An arginine stands out from the largely helical surface that this antibody Fv is designed to cover, a long, charged side chain among alanines and glycines. The target is a MarR family protein from Actinomycetes, possibly a single domain of it.

Target sequence: MIAFGTQLVGRTEKALNALLLQELAGTGLDEHRWIALTLTTAGGDDVTGRIARALRVDRATATARLAELAASGLVRIDGPEMVATPRGVALRDRIVAAIGRITADLWGDLPADDLAVAGDVLRTVLSRAEVALAAR

Starting design: VH: EVQLVESGGGLVQPGGSLRLSCAASGFTLDDYVIHWVRQAPGKGLEWVASILAFKGKTYYADSVKGRFTISADTSKNTAYLQMNSLRAEDTAVYYCARAADNYGLPYGLAYWGQGTLVTVSS VL: DIQMTQSPSSLSASVGDRVTITCRASQSSSYEVAWYQQKPGKAPKLLIYSDDNLASGVPSRFSGSRSGTDFTLTISSLQPEDFATYYCQQPNSSSIYTLTFGQGTKVEIK

This is the structural model for those sequences.
């Protein structure tokens, strides 16, 4: 049994990420391009900057991920903005539906109070970690 | 455009049965949790039942458990609420609703039908 | 199950007033709370989701917040069209696919 701590949290995240990658198999997307597609589909101001922050990369790297999505026909330039194409939206929606079914199987039948406590703990730890990182 | 349209409400005597329909368009029913929420005249909102159509998982409020059955026909993109052994306290407007998210953590119910009135009266 | 208690059950306020409606969960929770507006004869309309996010088309005078087990809907400057009943909602304790609503707060102008 793994006690609560960084090892349990890290192994859980890695297992969840592996499930995401299985759903991305055959799509041509890796995790970074998936995140870029998702944020482009959501829209809003400065999509490139939001991708850079989400991936913790510089803007040049975020721009490269968008160029790769454009080459695949999933996003396009629309004036000053990057927007998802209908193909990009359809692909994003299909993957979101598959992920939703996976999460229903993983924790949908767990007691809601247990999920609430776990969420509260993880949110607290995340906030404290972000403060510690900013103090550097 | 996401739409939900309820039908099947009406007047029924105590002990009777009624089947409500929730026709979905603009999305695939199999991808979302569908909820039934009711509101008695002059009263607040009361959750009734939910279904995860893709796995056939259902949930019921204690007040209706054993009397109501939620189901879905994915080929018709329609959810149903079969109401048996109806009582006067089941008199309400019945709404079907869908959250914004696919099976993840519940966000608010972004989409509601217009409601269908069920009156249980002698 | 988590019970949601709204206060006040009704209130009267003047146009331009700041109105605050509180919803208290019976236990500490990290689940997201939603807020709905309902006018007579209409289906509920989602105002706030995920504690503090405005739903599409909702005026910026509406806001949501959380403090412990208290969830608050605020209308910064009440308008005549805000006359309605307001409901909070989150999952029941047993499953995230089951729902519990607060009993409602009726807001009357004047």
């Amino acid at each position: 049994m793994i006690a609560f701590g960084t090892q349990l949290v890290g192994r859980t995240e890695k297992a969840l990420n592996a499930l995401l990658l299985q759903e991305l198999a055959g799509t041509g997307l890796d995790e970074h391009r998936w995140i870029a597609l998702t944020l482009t589909t959501a829209g809003g101001d400065d999509v490139t900057g939001r991708i850079a922050r989400a991936l913790r990369v510089d803007r040049a790297t975020a721009t490269a991920r968008l160029a790769e999505l454009a080459a695949s026909g999933l996003v396009r330039i629309d004036g000053p903005e990057m927007v998802a194409t209908p193909r990009g939206v359809a692909l994003r929606d299909r993957i979101v539906a598959a992920i939703g079914r996976i999460t229903a199987d993983l924790w949908g039948d767990l007691p809601a109070d247990d999920l609430a406590v776990a969420g509260d703990v993880l949110r607290t730890v995340l906030s404290r970690a972000e403060v510690a990182l900013a103090a550097r | 455009e996401v739409q939900l349209v309820e039908s099947g409400g009406g007047l029924v005597q105590p002990g009777g049965s009624l089947r409500l329909s929730c026709a979905a368009s603009g999305f695939t029913l199999d991808d979302y949790v569908i909820h039934w929420v009711r509101q008695a005249p002059g009263k607040g909102l009361e959750w009734v039942a939910s279904i995860l159509a893709f796995k056939g998982k259902t949930y019921y409020a204690d007040s209706v458990k054993g009397r109501f059955t939620i189901s879905a026909d994915t080929s018709k993109n329609t959810a149903y609420l079969q109401m048996n052994s109806l009582r006067a306290e089941d008199t309400a407007v019945y709404y079907c609703a869908r959250a914004a998210d696919n099976y993840g953590l519940p966000y608010g119910l972004a989409y509601w039908g217009q409601g269908t009135l069920v009156t249980v009266s002698s | 199950d988590i019970q949601m208690t709204q206060s006040p059950s009704s209130l009267s306020a003047s146009v331009g007033d700041r109105v605050t409606i509180t919803c208290r969960a019976s236990q500490s929770s990290s689940y997201e709370v939603a807020w709905y507006q309902q006018k007579p004869g209409k289906a509920p309309k989602l105002l706030i989701y995920s504690d503090d996010n405005l739903a599409s088309g909702v005026p910026s005078r509406f806001s949501g917040s959380r403090s412990g087990t208290d969830f608050t809907l605020t209308i910064s400057s009440l308008q005549p069209e805000d006359f309605a009943t307001y409901y909070c909602q989150q999952p029941n304790s047993s499953s995230i696919y089951t729902l519990t609503f607060g009993q409602g707060t009726k807001v009357e102008i004047k």

All structures and binding outcomes described here come from computation, not measurement. Numbering is sequential along each chain. Binder residues are labelled heavy or light, and all others belong to the target.

At the start, the heavy chain surrounds that arginine, Arg101, and reaches Asp105, while the light chain lies along Gly108, Ala112 and Ala116. Each step mutates the running best and is compared with it.

## Step 1: heavy F54Y and light Y31R/A55Y

Heavy Phe54, in CDR-H2, rests against Arg101 and Ala104. Light Tyr31, in CDR-L1, covers Ala112, Leu115 and Ala116, and light Ala55 has no stable contact. The mutations are predicted to boost binding, and all enter the running best.

Heavy Tyr54 keeps the packing and adds hydrogen bonds to Asp105 and the Arg101 backbone. Light Arg31 trades Leu115 for a salt bridge with Asp113, while light Tyr55 remains unengaged. Either polar gain could explain the result.

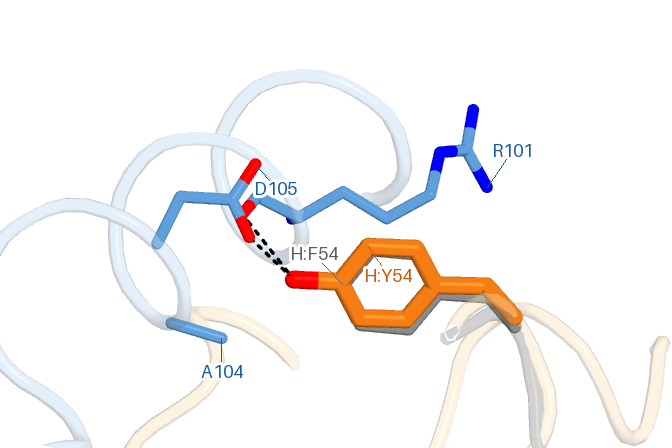
Heavy F54Y beside target Arg101, Ala104 and Asp105, with the old side chain gray, the new one orange and target residues blue. These views use one predicted model apiece and draw its polar contacts as dashes; the text counts only contacts that most of the models share.

## Step 2: heavy Y54A and light S94D/I96L

Heavy Tyr54 engages Arg101, Ala104 and Asp105. In CDR-L3, light Ser94 grazes Leu110, Pro111 and Ala112, and light Ile96 leans on Ala112. The variant scores far below the running best, with no reliable pose. Losing the ring is a plausible cause, though a new carboxylate near the target's acidic residues may contribute.

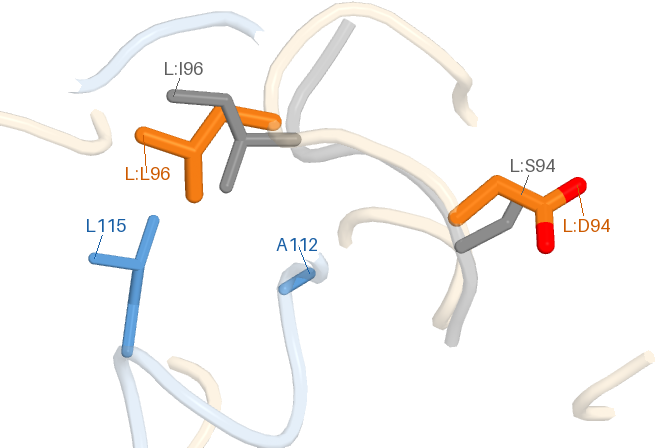
Light S94D/I96L near target Ala112 and Leu115.

## Step 3: heavy D31E and light S95G/Y97R

Heavy Asp31, in CDR-H1, touches Ala97 and forms a salt bridge with Arg101. Light Ser95 brushes Gly108 and Ala112, and light Tyr97 lies over Gly108. These mutations are expected to hurt greatly, and the binder's placement becomes uncertain. Glycine leaves backbone exposed, which may suit a flat ring better than arginine.

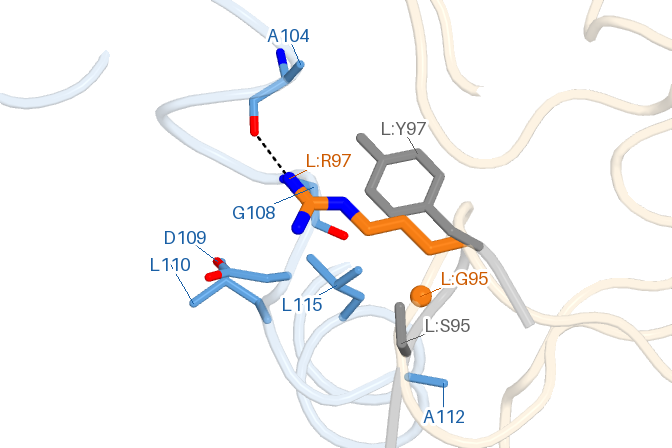
Light S95G/Y97R with target Ala104, Gly108, Asp109, Leu110, Ala112 and Leu115.

## Step 4: heavy D31N/Y59Q

Heavy Asp31 pairs with Arg101, while heavy Tyr59 only skims Gly108 and Asp109. Binding is predicted to diminish.

Heavy Asn31 retains a hydrogen bond to Arg101 but lacks the charge, a likely cost, and heavy Gln59 loses touch. Heavy Lys55 gains a salt bridge with Asp109, but heavy Tyr54 and light Ser93 lose their bonds to the target's backbone.

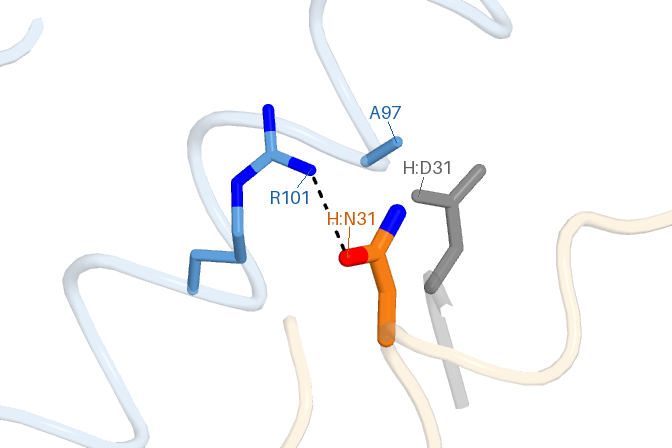
Heavy D31N beside target Ala97 and Arg101.

## Step 5: heavy L29I/Y54F and light S94K

Heavy Leu29 makes no lasting contact, heavy Tyr54 bonds to Arg101 and Asp105, and light Ser94 sits at the fringe by Pro111. The variant scores about level with the running best, which is retained.

Heavy Phe54 still meets Arg101 and Ala104 without the hydrogen bonds, and the other positions remain peripheral. The ring thus seems to matter more than its hydroxyl, unless the other mutations compensate.

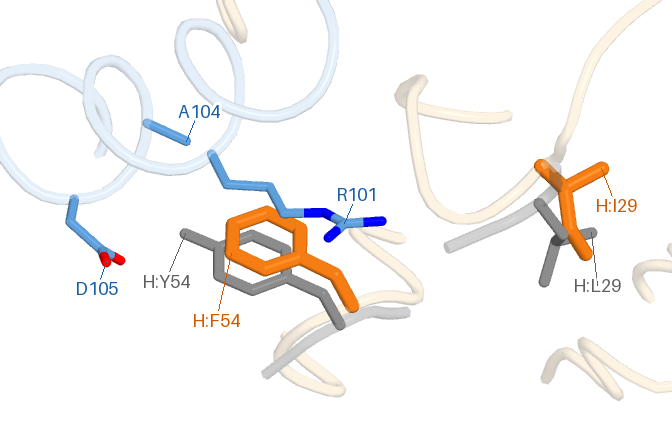
Heavy L29I/Y54F, shown with target Arg101, Ala104 and Asp105.

## Step 6: heavy L52P/Y103Q

Heavy Leu52 lightly contacts Ala104. Heavy Tyr103, in CDR-H3, rests on Val96 and has a backbone hydrogen bond with Thr103. A large drop in binding is predicted.

Heavy Gln103 only grazes Gly100 and Thr103, and heavy Pro52 is out of contact. Heavy Tyr54 loses its hydrogen bonds and heavy Lys55 its salt bridge with Asp105, suggesting that proline distorts CDR-H2 while glutamine gives up nonpolar packing.

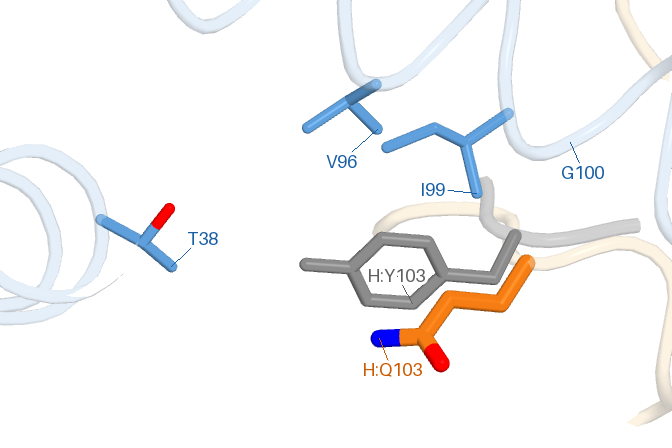
Heavy Y103Q with target Thr38, Val96, Ile99 and Gly100.

## Step 7: light S30D/I96N

Light Ser30 sits against Ala116, and light Ile96 against Ala112. The pair is expected to hurt badly, and no dependable complex emerges. Aspartate may be repelled by nearby Asp113 and Asp120, and asparagine is a poor partner for an alanine methyl group.

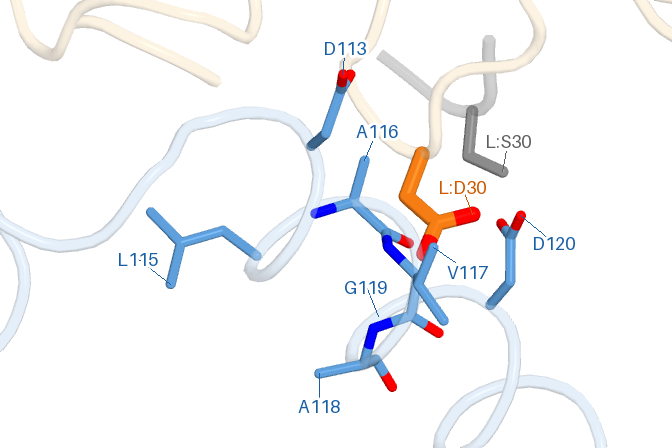
Light S30D, overlaid on the earlier pose, near target Asp113, Ala116 and Asp120.

## Step 8: heavy Y54K/K55R and light S30K

Heavy Tyr54 and Lys55 both bond to Asp105, and light Ser30 adjoins Ala116. The variant falls far below the running best in score and has no trustworthy pose. Lysine in place of the ring may repel Arg101, or the longer side chains at the other positions may not fit.

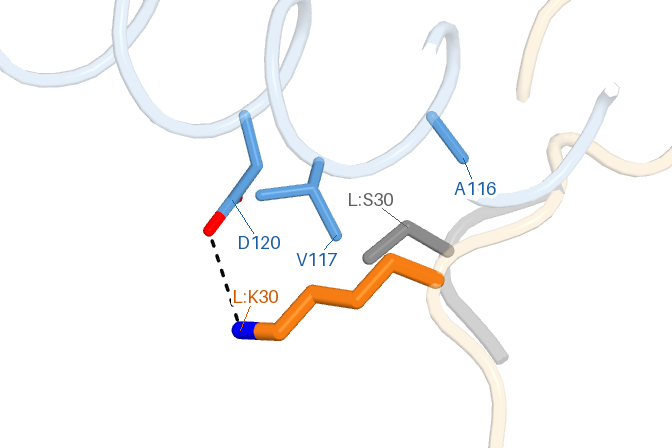
Light S30K near target Ala116, Val117 and Asp120.

## Step 9: heavy Y103R and light R31H/Y97S

Heavy Tyr103 contacts Val96 and Thr103, light Arg31 pairs with Asp113, and light Tyr97 covers Gly108. Together the mutations are predicted to diminish binding sharply.

Light His31 and Ser97 bond to the backbones of Ala112 and Gly108, respectively. However, the Asp113 salt bridge disappears, heavy Arg103 makes only glancing contact, and heavy Tyr54 loses its hydrogen bonds. The new bonds apparently cannot offset these losses.

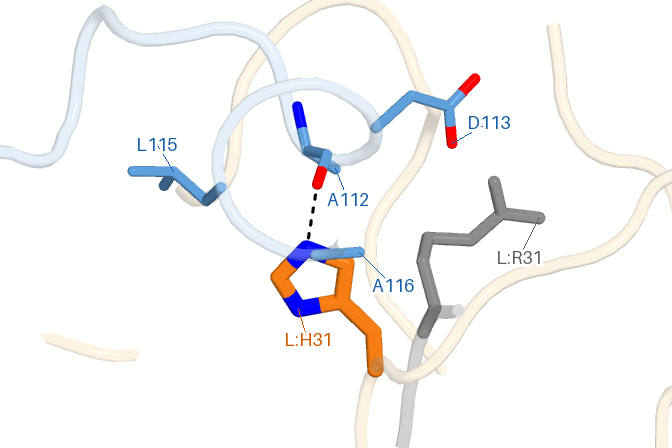
Light R31H with target Ala112, Asp113, Leu115 and Ala116.

## Step 10: heavy N102P/Y103L

Heavy Asn102 and Tyr103 both lie against Val96, the tyrosine also bonding to Thr103. This variant scores above the running best and replaces it.

Heavy Pro102 stays on Val96, while heavy Leu103 moves against Arg101, and a salt bridge between light Glu32 and Arg123 is lost. Leucine may suit the aliphatic stem of Arg101, though proline could also help by stiffening the loop.

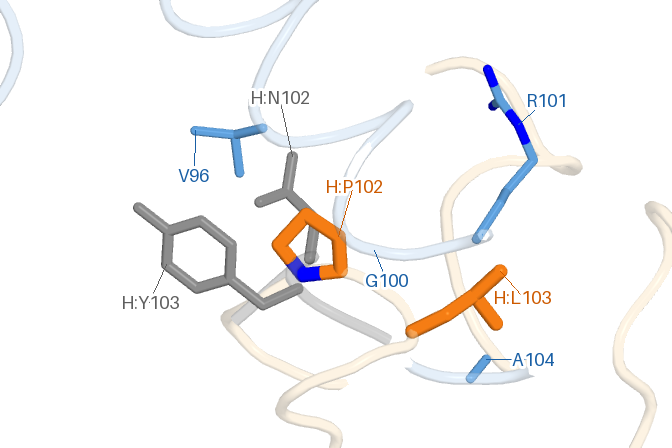
Heavy N102P/Y103L near target Val96, Gly100, Arg101 and Ala104, with the old binder overlaid on the new pose.

## Step 11: heavy Y54R/L103F/G104S

Heavy Tyr54 engages Arg101 and Asp105, heavy Leu103 touches Arg101, and heavy Gly104 shares a backbone hydrogen bond with Gly100. The change is expected to hurt.

Heavy Arg54 forms a salt bridge with Asp105 but brings like charge close to Arg101. Heavy Phe103 shifts to Val96 and Ile99, and heavy Ser104 loses contact, perhaps because only glycine allows so close an approach.

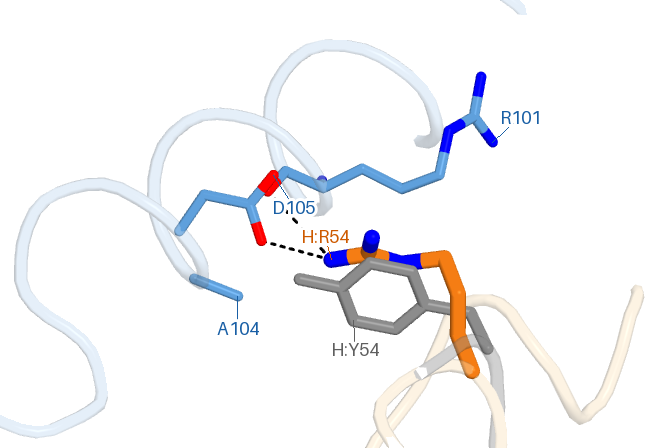
Heavy Y54R beside target Arg101, Ala104 and Asp105.

## Step 12: heavy D31Y/K55R and light S93M

Heavy Asp31 and Lys55 form salt bridges with Arg101 and Asp105, respectively, and light Ser93 bonds backbone to backbone with Ala112 and Asp113. Predicted binding diminishes steeply, and the pose is unresolved. Tyrosine cannot supply the negative charge, and methionine may crowd the tight backbone pairing.

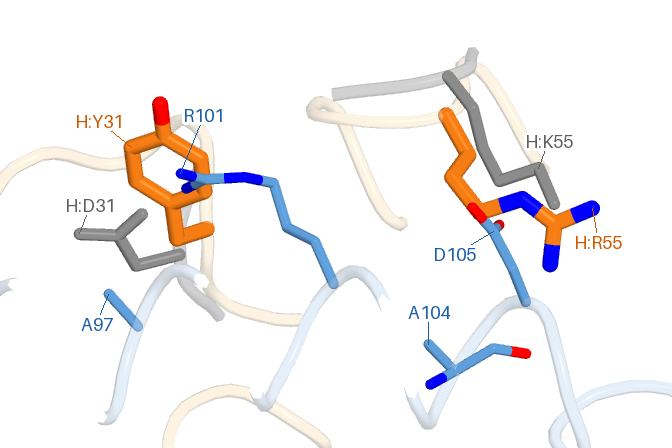
Heavy D31Y/K55R, overlaid on the earlier pose, with target Ala97, Arg101, Ala104 and Asp105.

## Step 13: heavy P102N and light E32M/N92G

Heavy Pro102 rests on Val96, while light Glu32 and Asn92 make marginal contact with Arg123 and Ala112, respectively. The mutations are expected to help and are carried forward.

Heavy Asn102 reaches both Val96 and Gly100, light Met32 lies against Arg123, and light Gly92 stays marginal. Broader packing may account for the gain. Proline appears dispensable, which points to leucine as the useful change in step 10.

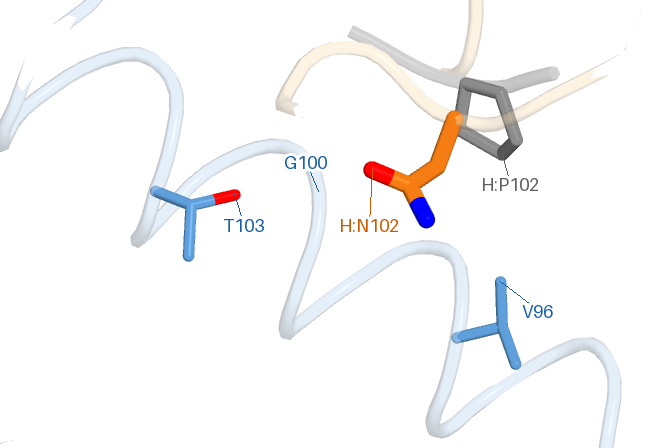
Heavy P102N with target Val96, Gly100 and Thr103.

## Step 14: heavy Y54G and light S30V

Heavy Tyr54 spans Arg101 and Asp105, and light Ser30, beside Ala116, now hydrogen bonds to Asp120. The variant scores far below the running best and cannot be placed with confidence. Glycine removes the ring and valine the hydroxyl, probably weakening the hold of both chains.

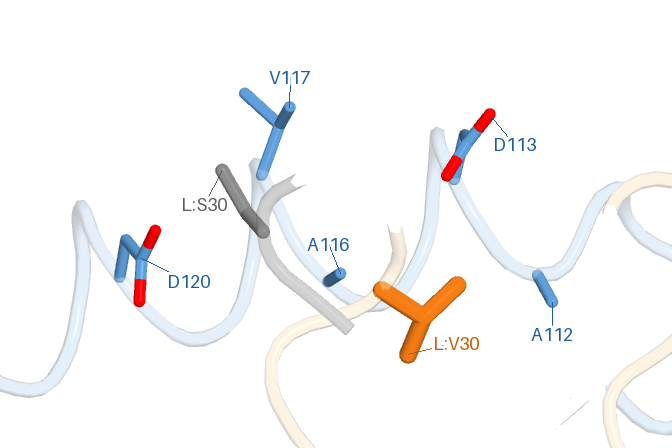
Light S30V, overlaid on the earlier pose, near target Asp113, Ala116 and Asp120.

## Step 15: heavy Y59F/N102G and light R31Y

Heavy Tyr59 skims Gly108, heavy Asn102 covers Val96 and Gly100, and light Arg31 pairs with Asp113. These changes are predicted to diminish binding greatly.

Light Tyr31 keeps Ala112 and Ala116 but not the salt bridge, heavy Phe59 disengages, and heavy Gly102 only brushes Val96. Although heavy Asp101 gains a salt bridge with Arg92, heavy Gly104 loses its bonds to Gly100 and Trp107, suggesting that CDR-H3 has slipped.

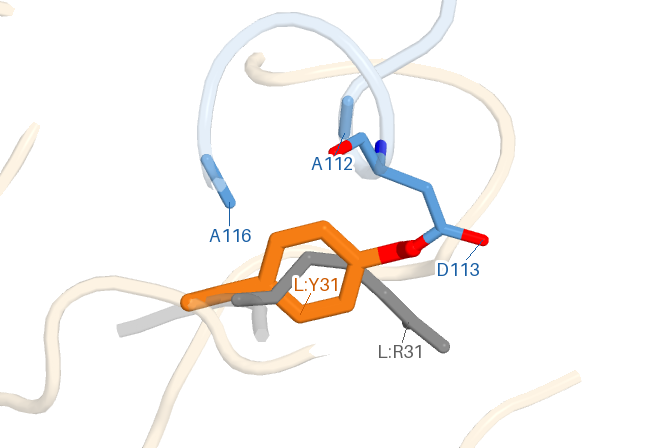
Light R31Y beside target Ala112, Asp113 and Ala116.

## Step 16: heavy L103R and light S93N

Heavy Leu103 lies across Gly100 and Arg101, and light Ser93 holds the backbone of Ala112 and Asp113. The substitutions are expected to hurt severely.

Heavy Arg103 turns toward Val96 and Ile99, possibly avoiding the charge of Arg101, and light Asn93 detaches. Heavy Gly104 again loses its hydrogen bonds, and a new salt bridge between heavy Asp30 and Arg101 does not appear to compensate.

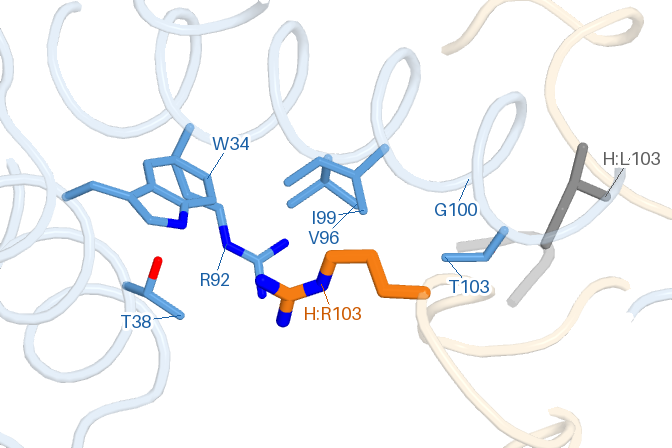
Heavy L103R near target Val96, Ile99, Gly100 and Thr103, with the old binder overlaid on the new pose.

## Step 17: heavy D30Y/Y54S and light Y97H

Heavy Asp30 grazes Arg101, heavy Tyr54 engages Arg101 and Asp105, and light Tyr97 covers Gly108. The result scores far below the running best.

Heavy Tyr30 and Ser54 both touch Arg101, and light His97 bonds to the Ala104 backbone. Yet serine misses Asp105, and heavy Asn102 and Leu103 lose their packing against Val96, Gly100 and Arg101. The ring at heavy position 54 may help seat the neighbouring loop.

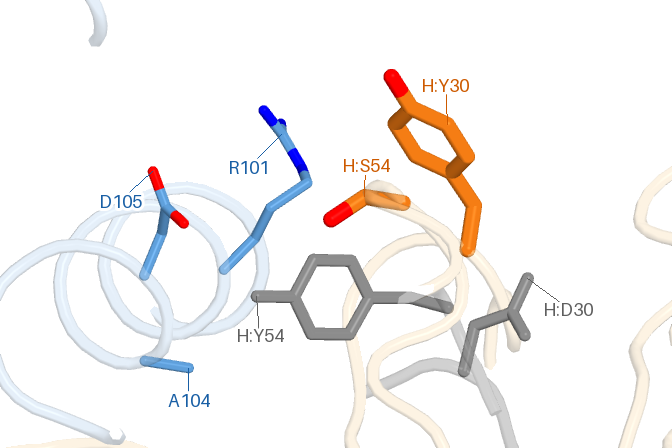
Heavy D30Y/Y54S with target Arg101, Ala104 and Asp105.

## What the target asks of a binder

The best design overall comes from step 13 and carries heavy F54Y/Y103L and light Y31R/E32M/A55Y/N92G. It scores far above the start, and its interface is predicted with confidence.

Final design: VH: EVQLVESGGGLVQPGGSLRLSCAASGFTLDDYVIHWVRQAPGKGLEWVASILAYKGKTYYADSVKGRFTISADTSKNTAYLQMNSLRAEDTAVYYCARAADNLGLPYGLAYWGQGTLVTVSS VL: DIQMTQSPSSLSASVGDRVTITCRASQSSSRMVAWYQQKPGKAPKLLIYSDDNLYSGVPSRFSGSRSGTDFTLTISSLQPEDFATYYCQQPGSSSIYTLTFGQGTKVEIK

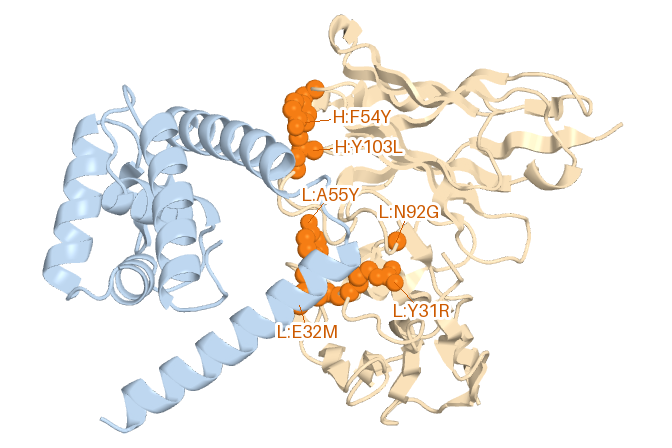
The final complex, with the target pale blue, the binder pale orange and side chains that differ from the start as orange spheres.

Because mutations always came in groups, preferences at single positions are inferences. Around Arg101, the predictions favor aspartate at heavy 31 for the charge, an aromatic ring at heavy 54 and leucine at heavy 103 for packing, with heavy Lys55 paired to Asp105. Heavy Gly104 lets CDR-H3 bond closely to Gly100 and Trp107, while heavy Asn102 covers Val96.

In the light chain, they favor Arg31 opposite Asp113, a small hydroxyl at position 30 for Asp120, and Ser93 against the backbone of Ala112 and Asp113. Light Ile96 covers Ala112 and Leu115, light Tyr97 covers Gly108, and light Met32 lies along Arg123.

The predictions argue against small or positive residues at heavy 54, polar or charged ones at heavy 103, proline at heavy 52, and larger side chains where the backbones meet. Above all, they favor preserving the packing and backbone pairing around this helical surface, since new polar contacts elsewhere repeatedly fail to make up for their loss.